# A minibinder for a Xanthomonadales barstar domain protein

Target, a barstar (barnase inhibitor) domain-containing protein, possibly one domain of it: MSAVELGALLADASQAGAYFVDVRDREALIEAGGTLKFSVLPVDLRGCDHAQTALLSIAEVLRFPDWFGENLDALSDCLNDLSWLPAEGYVMVLEHAEDWRAREPDTFDAAVEIFNETAARWAEMRVPFWAFVPLPAKLLEEIAA

Starting binder, 63 residues: MSEYFSKVPEGVPEELLEEAVRLLRKLIREGNYNYFPVVELKAREDGKEYYLEPDYIPVVRIR

Modelled complex:
């Protein structure tokens, strides 16, 4: 029997940003975000193989307003606002992102750059913004090599 | 202290949970961004005492 403590890490805005994680650690990260009463935002990207469908899924879960323009600039504008989802921290989990990353790596990478820039801006206000991308262990090991 | 822990067994001393947070913060300061530090709360085999075990989970910061 064990309890896993991740809360002090997730509460540290200076560490926040975009990370690949092992899918087997997904529940621990979500639970830690929930224990901190952060906004936990799992986004299911199954079947999303390009940016437009992925951005629409993100917009739906994060409740982007009707003026969302469905492009990367609009994504950045919405993530830097989030006034409709006030929270002391955010944990976004991009589930099943493998197809998007494989099919359109350039737009996936551009979105991740936005997630990291967003995290840096929220950290100035001491609000952690995490973007986790769970991957199967083998793929995570290949990327880490 | 309980705000950081999600699954704490009944009977765990609050002082041990406070030590777990201090240990985690130390590991973060010393940390390696290829891993997230974690602190596991484990029961000894007799089930009467708890101890802390530092560990790491693998991550890859996406640049």
């Amino acid at each position: 029997m064990s309890a896993v403590e991740l809360g002090a890490l997730l509460a540290d805005a200076s560490q926040a940003g975009a990370y690949f994680v092992d899918v087997r650690d997904r529940e621990a990260l979500i639970e830690a975000g929930g224990t901190l009463k952060f906004s936990v935002l799992p986004v299911d990207l199954r079947g999303c193989d390009h940016a437009q469908t992925a951005l629409l899924s993100i917009a739906e879960v994060l409740r982007f307003p009707d003026w969302f323009g469905e492009n990367l600039d609009a994504l950045s504008d919405c993530l830097n606002d989030l006034s409709w989802l006030p929270a002391e921290g955010y944990v976004m989990v991009l589930e099943h992102a493998e197809d998007w990353r494989a099919r359109e790596p350039d737009t996936f990478d551009a979105a991740v750059e936005i997630f990291n820039e967003t995290a840096a801006r929220w950290a100035e206000m001491r609000v952690p913004f995490w973007a986790f991308v769970p991957l199967p262990a083998k793929l995570l090991e290949e990327i880490a090599a | 202290m309980s705000e950081y822990f999600s699954k704490v067994p009944e009977g765990v001393p609050e002082e041990l949970l406070e030590e777990a947070v201090r240990l985690l913060r130390k590991l973060i300061r010393e940390g390696n961004y290829n891993y997230f530090p974690v602190v596991e709360l484990k029961a000894r085999e007799d089930g009467k005492e708890y101890y802390l075990e530092p560990d790491y989970i693998p991550v890859v910061r996406i640049r």

In the starting model, the binder's Val39 and Leu41 pair by backbone hydrogen bonds with the target's N-terminal segment, while its Val60 and Ile62 pair with the target strand carrying Ala18, Tyr19 and Phe20. Binder Phe36 lies against the target's Leu9, Tyr19, Leu29, Trp130 and Phe132.

All structures here are computational predictions, and each outcome comes from assessing the modelled interface rather than from an experiment. Each candidate adds mutations to the working design, the best binder so far.

## The aromatic patch and the binder's C terminus

Candidate 1 combines F36W, P37Y and R61I, and ranks far lower than the start. The model cannot place this binder reliably, leaving no new contacts to inspect. Tryptophan may be too bulky for the site of Phe36, or the fault may lie in replacing rigid Pro37 or Arg61, which rests on target Tyr19. The three cannot be separated, and none is kept.

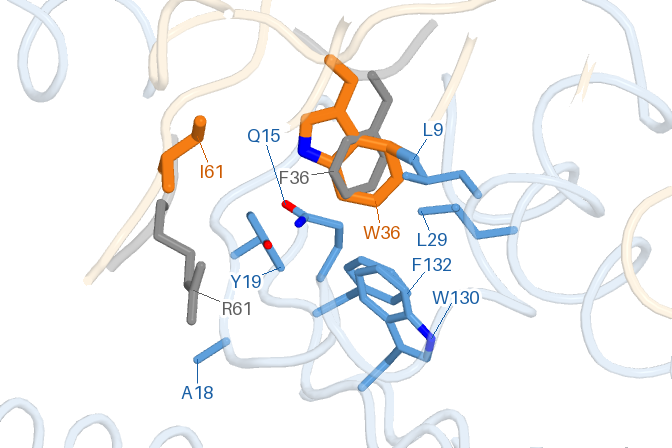
F36W and R61I near target Leu9, Tyr19, Trp130 and Phe132, with old side chains gray, new ones orange and target residues blue. In every panel, a dashed line is a polar contact in that particular model; only those that persist from model to model count as bonds in the text.

Candidate 2, with Y4D, K42L and I62R, is far less likely to bind by the model. Again no dependable complex emerges. Binder Tyr4 ordinarily covers target Gly7, Ala8 and Leu36, and binder Ile62 sits among target Ala18, Tyr19, Phe20, Val112 and Val133. Putting charges against these largely nonpolar surfaces is a plausible cause, whereas binder Lys42 has no regular contact to lose. The start remains the working design.

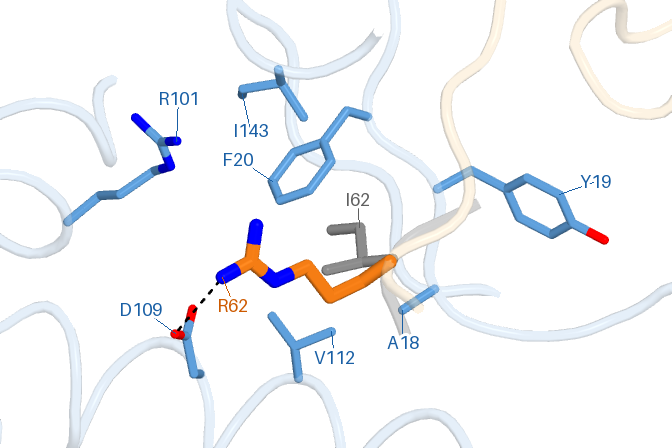
I62R with target residues including Ala18, Tyr19, Phe20 and Val112.

## The loop beside target Leu9 and the binder's third strand

With L27P and L52I in candidate 3, the modelled interface improves. Binder Leu27 has no consistent partner, but the proline replacing it rests on target Leu9, and its compact ring may also steady the loop. Position 52, in the third strand, stays off the target. The binder shifts, its Tyr4 exchanging its earlier packing for a backbone hydrogen bond with target Ala8, plus a hydrogen bond and packing with target Asp12. Neither mutation can be credited alone, and both carry forward.

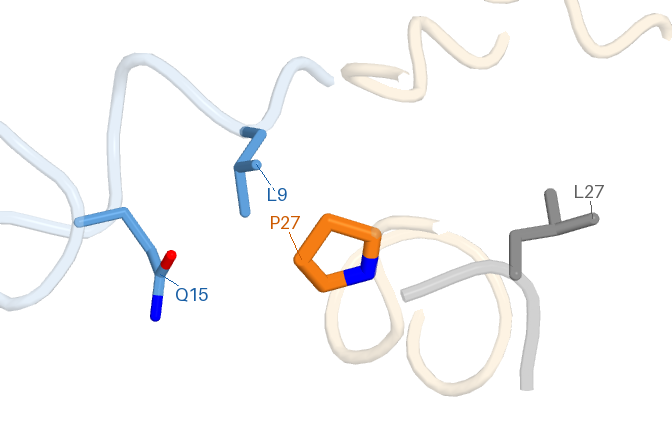
L27P beside target Leu9 and Gln15, with the old binder laid onto the new pose.

Candidate 4 makes the single mutation P54L and ranks higher. Neither residue holds a contact with the target, so the benefit appears indirect. Proline lacks a backbone amide hydrogen and often disturbs a sheet, so leucine may let the third strand form more regularly. Binder Glu40 now meets target Leu6, although binder Tyr4 leaves target Asp12 and binder Asn32 loses its hydrogen bond to target Ala145. P54L joins the working design.

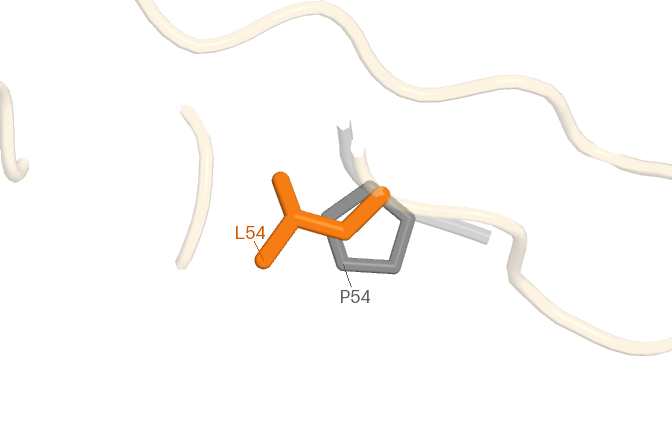
P54L, with no target residue close enough to be drawn.

## The paired strands and their surroundings

Candidate 5 carries K42R, A43V and V60M, together expected to enhance affinity. Binder Arg42 hydrogen-bonds to the backbone of target Met1 and lies against target Ala3, which the lysine only grazes. Position 43 trades a backbone hydrogen bond with target Ser2 for nonpolar contact with target Val4. Binder Met60 preserves the backbone pairing with target Phe20, while its packing moves from target Leu140 to Phe20 and Ala144. A closer fit at either site could explain the gain, and all three are kept.

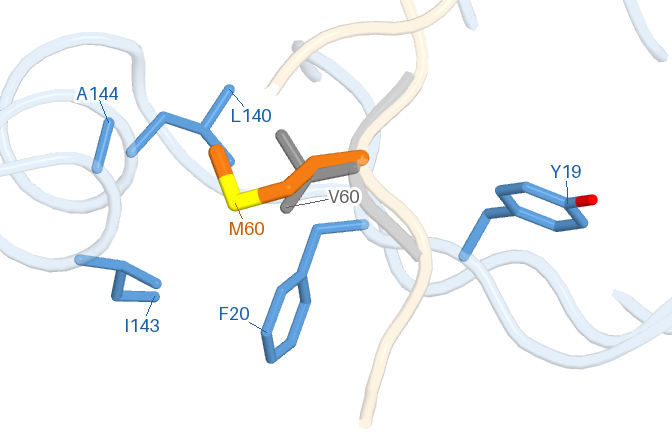
V60M among target Tyr19, Phe20, Leu140, Ile143 and Ala144.

In candidate 6, with N34S, I52L and M60V, the modelled interface deteriorates sharply. Serine gives up the faint contact of binder Asn34 with target Tyr19, position 52 still has no partner, and binder Val60 packs against target Phe20 and Leu140 instead of Phe20 and Ala144. Binder Tyr4 also loses its backbone bond to target Ala8. These modest changes do not clearly explain so large a drop, and the set is discarded.

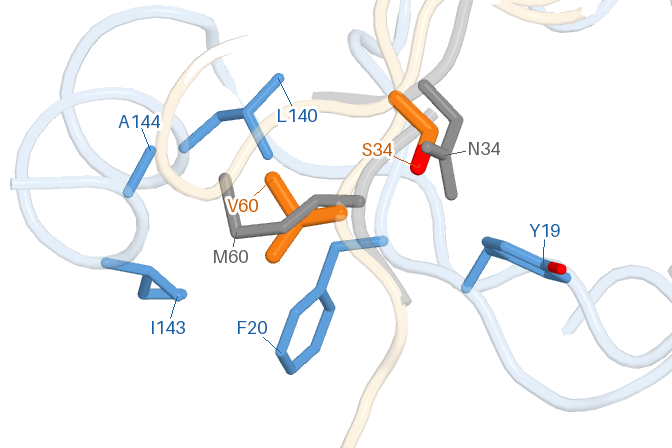
M60V and N34S with target Tyr19, Phe20, Leu140 and Ala144.

Candidate 7, Y50K alone, ranks far lower. Binder Tyr50 leans on target Val4, and lysine makes no lasting contact in its place. The binder shifts, with its Tyr4 again losing the backbone bond to target Ala8. A broad aromatic ring probably suits the nonpolar valine better than a flexible, charged chain does, and it may support the binder's own sheet too. The tyrosine stays.

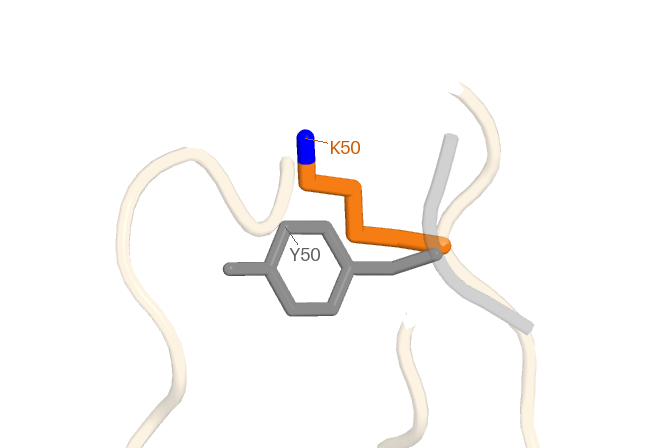
Y50K with the old binder laid onto the new pose and no target residue near enough to draw.

Candidate 8 pairs V12F with M60V and is expected to reduce affinity. Binder position 12 lies in a loop and engages the target with neither side chain. Binder Val60 keeps its backbone pairing but packs only against target Leu140, and binder Pro9 comes away from target Val4. The thinner packing may contribute, though this candidate cannot show which mutation is responsible. Neither is adopted.

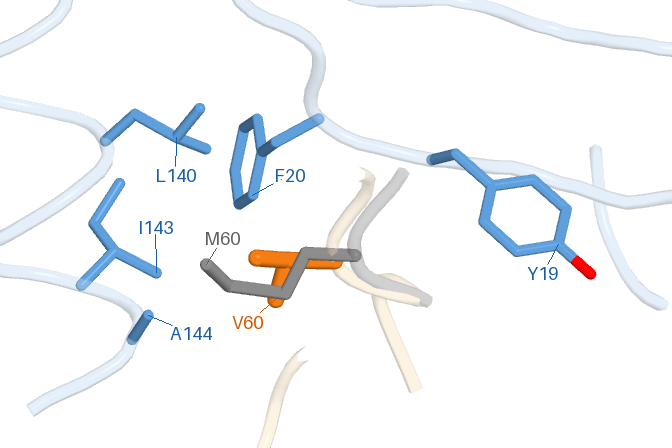
M60V beside target Phe20, Leu140, Ile143 and Ala144.

## The binder's loops and the interface rim

Candidate 9 introduces P9V, Y33M and R61Y, and by the model it is much less likely to bind. Valine loses the contacts of binder Pro9 with target Val4 and Glu5. Binder Met33, like the tyrosine it replaces, only skims the target, while binder Tyr61 retains the arginine's contact with target Tyr19 and a hydrogen bond to target Asn116. Binder Pro37 also loses a backbone bond with target Leu9, so a looser hold on the target's N-terminal region is one possible cause. The working design is unchanged.

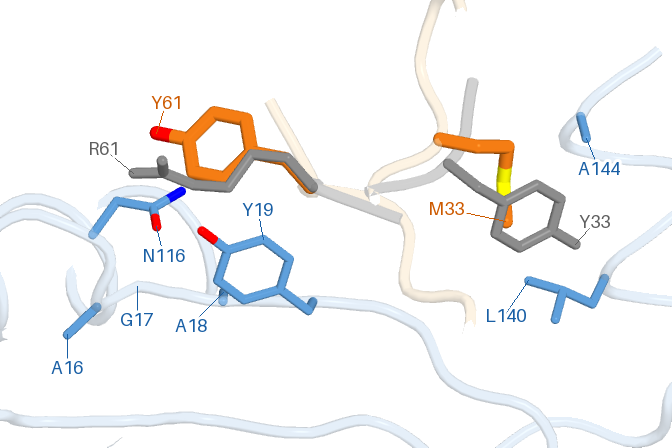
R61Y and Y33M with target Tyr19, Asn116, Leu140 and Ala144.

P9R and V38N make up candidate 10, which ranks lower. Binder Arg9 replaces the proline's packing with a contact on target Ala3 and a backbone hydrogen bond to target Glu5, while binder Ser6 loses its bonds to that glutamate. Binder Val38 sits against target Leu6, but asparagine merely brushes the target from Leu6 to Leu9. A polar amide is probably a poor match for this nonpolar stretch, though its effect is not isolated. Both are dropped.

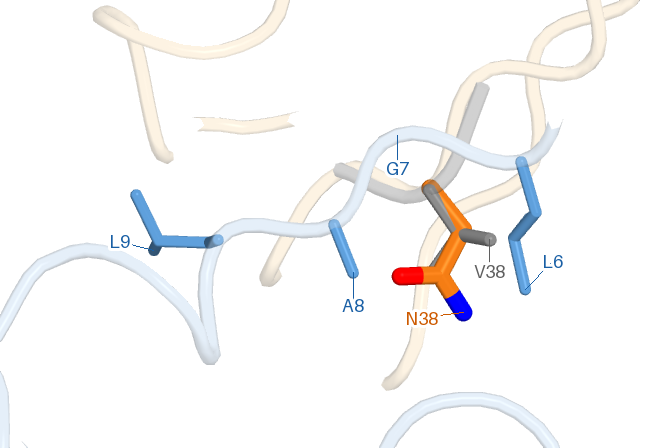
V38N alongside target Leu6, Gly7, Ala8 and Leu9.

Candidate 11 has V12F and E45D, and its modelled interface deteriorates greatly. Neither loop position contacts the target consistently, before or after. Binder Tyr4 loses its backbone bond with target Ala8 and its packing on target Leu9, hinting at an indirect effect, but the contacts leave the size of the loss unexplained. The pair is not kept.

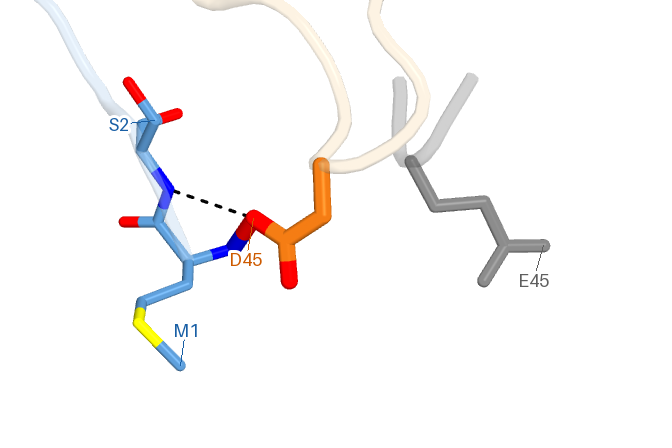
E45D near target Met1 and Ser2.

Candidate 12, R29K, ranks about level with the working design. Both side chains are positively charged and neither engages the target, which fits a neutral exchange. Binder Val43 gains a backbone hydrogen bond with target Ser2 to no evident benefit, and the arginine is retained.

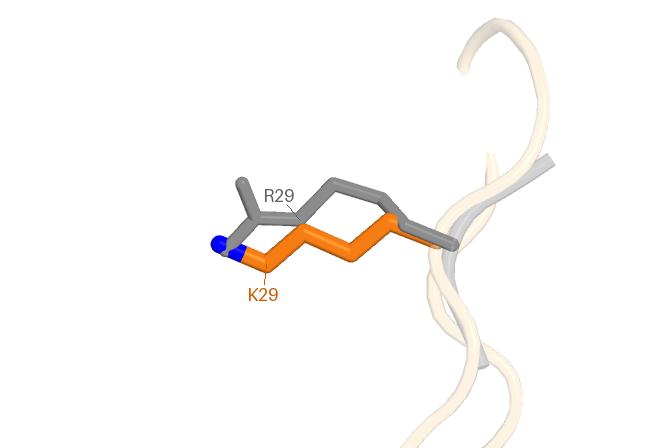
R29K, with no target residue within drawing distance.

## The hydrophobic centre and its flanks

Candidate 13 brings together F36K, L41F and R63Y and ranks far lower. The model finds no trustworthy placement for it. In the working design, binder Phe36 nestles against target Leu9, Tyr19 and Trp130, where burying a lysine would probably be costly. Binder Leu41 pairs through its backbone with target Val4 and Glu5, so a larger residue there could also interfere, while binder Arg63 has no regular partner. None carries forward.

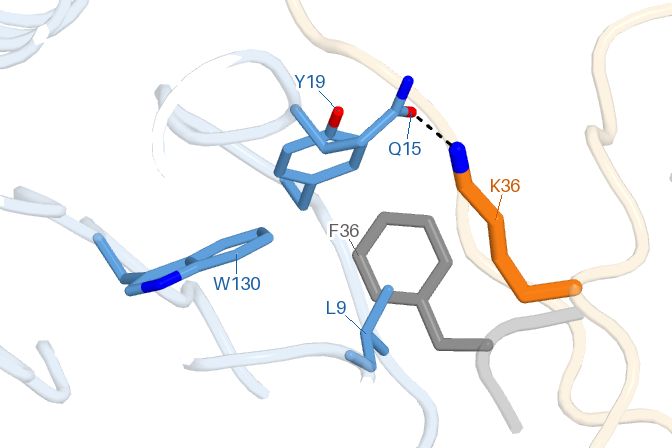
F36K with target Leu9, Gln15, Tyr19 and Trp130.

Candidate 14, with F36D, R42D and V59S, is expected to reduce affinity severely. Its position on the target is also uncertain. Each mutation removes a side chain that touches the target: Phe36 at the aromatic patch, Arg42 at target Met1 and Ala3, and Val59 at target Tyr19 and Val21. Short polar or acidic replacements probably cover the nonpolar surfaces poorly, and all are discarded.

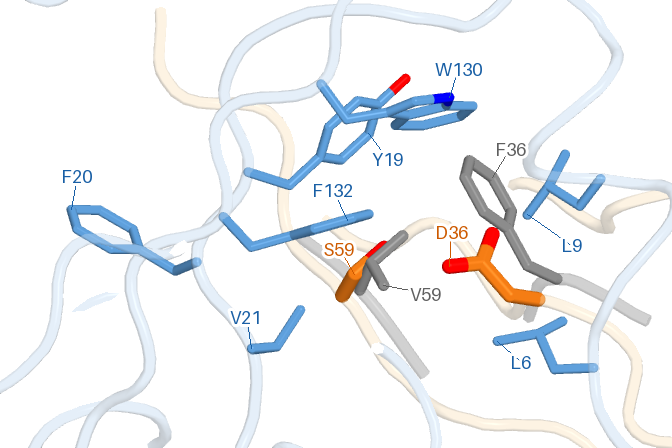
V59S and F36D with target Leu9, Tyr19, Val21, Trp130 and Phe132.

With R29K and E45D in candidate 15, predicted binding is essentially unchanged. Both mutations conserve charge at positions without stable target contacts, and binder Val43 again gains a backbone bond with target Ser2. Since E45D appears harmless here, suspicion for the loss in candidate 11 falls on V12F, alone or in that combination. The working design stands.

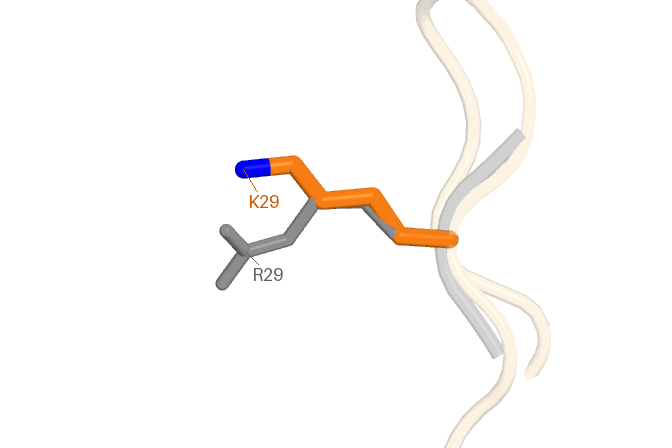
R29K, with no target residue close enough to appear.

Candidate 16 combines V12F, N34V and M60V and ranks higher. Binder Phe12 and Val34 make no lasting target contact, whereas the former Asn34 grazes target Tyr19. The binder shifts, and its Val60 now reaches target Phe20, Leu140 and Ala144 together. Its Tyr4 gives up the backbone bond to target Ala8 and settles against target Gly7, Ala8 and Ala11. Only N34V separates this sequence from the lower-ranking candidate 8, so it makes the difference in this background. Valine favors strand structure and may firm up the binder's second strand, which the serine of candidate 6 would do less well. All three mutations are kept.

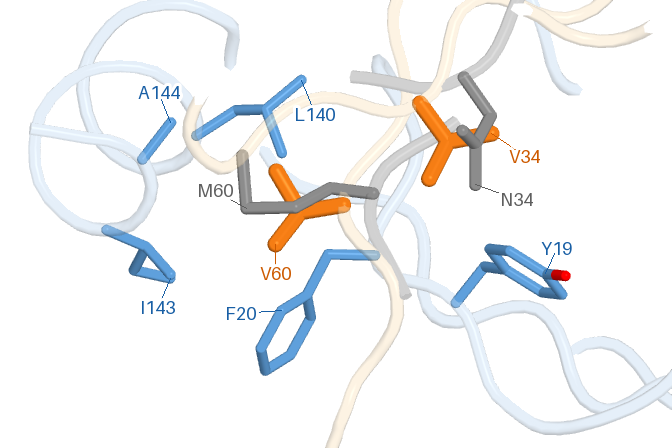
M60V and N34V with target Tyr19, Phe20, Leu140 and Ala144.

## The whole interface

Candidate 16 is the best design overall, ranking far above the start with a confidently predicted interface. It carries V12F, L27P, N34V, K42R, A43V, L52I and P54L, with position 60 back at valine.

Final binder: MSEYFSKVPEGFPEELLEEAVRLLRKPIREGNYVYFPVVELRVREDGKEYYIELDYIPVVRIR

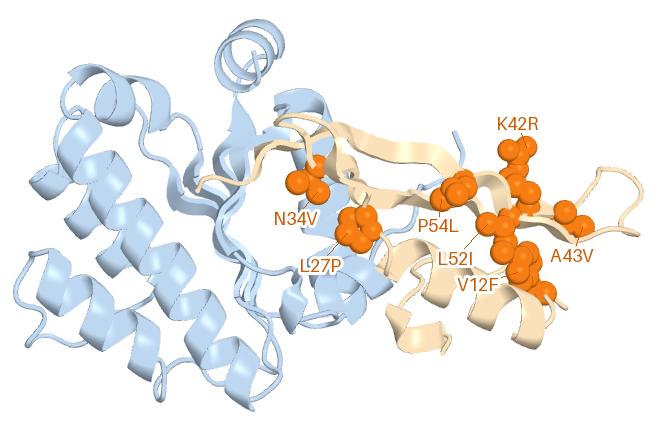
The final complex, with the target pale blue, the binder pale orange and side chains that differ from the start as orange spheres.

The predictions favor a binder that pairs with the target's backbone in two places: binder Val39 with target Glu5, and binder Val60 and Ile62 with target Phe20 and Ala18. Around these, the favored binder side chains are mostly nonpolar: phenylalanine at 36 for the aromatic patch, valine at 38 and 59, and isoleucine at 62. Tyrosines at 4 and 50 and prolines at 9 and 27 also persist in the best designs. Position 60 accepts valine or methionine depending on the rest of the sequence, and strand-compatible residues at 34 and 54 appear to help without contacting the target.

The predictions disfavor lysine at binder position 50, and sets of mutations that put charged or polar residues at 4, 36, 38, 59 or 62. Every candidate replacing Phe36, even with tryptophan, loses a reliable modelled complex, though each also carries other mutations.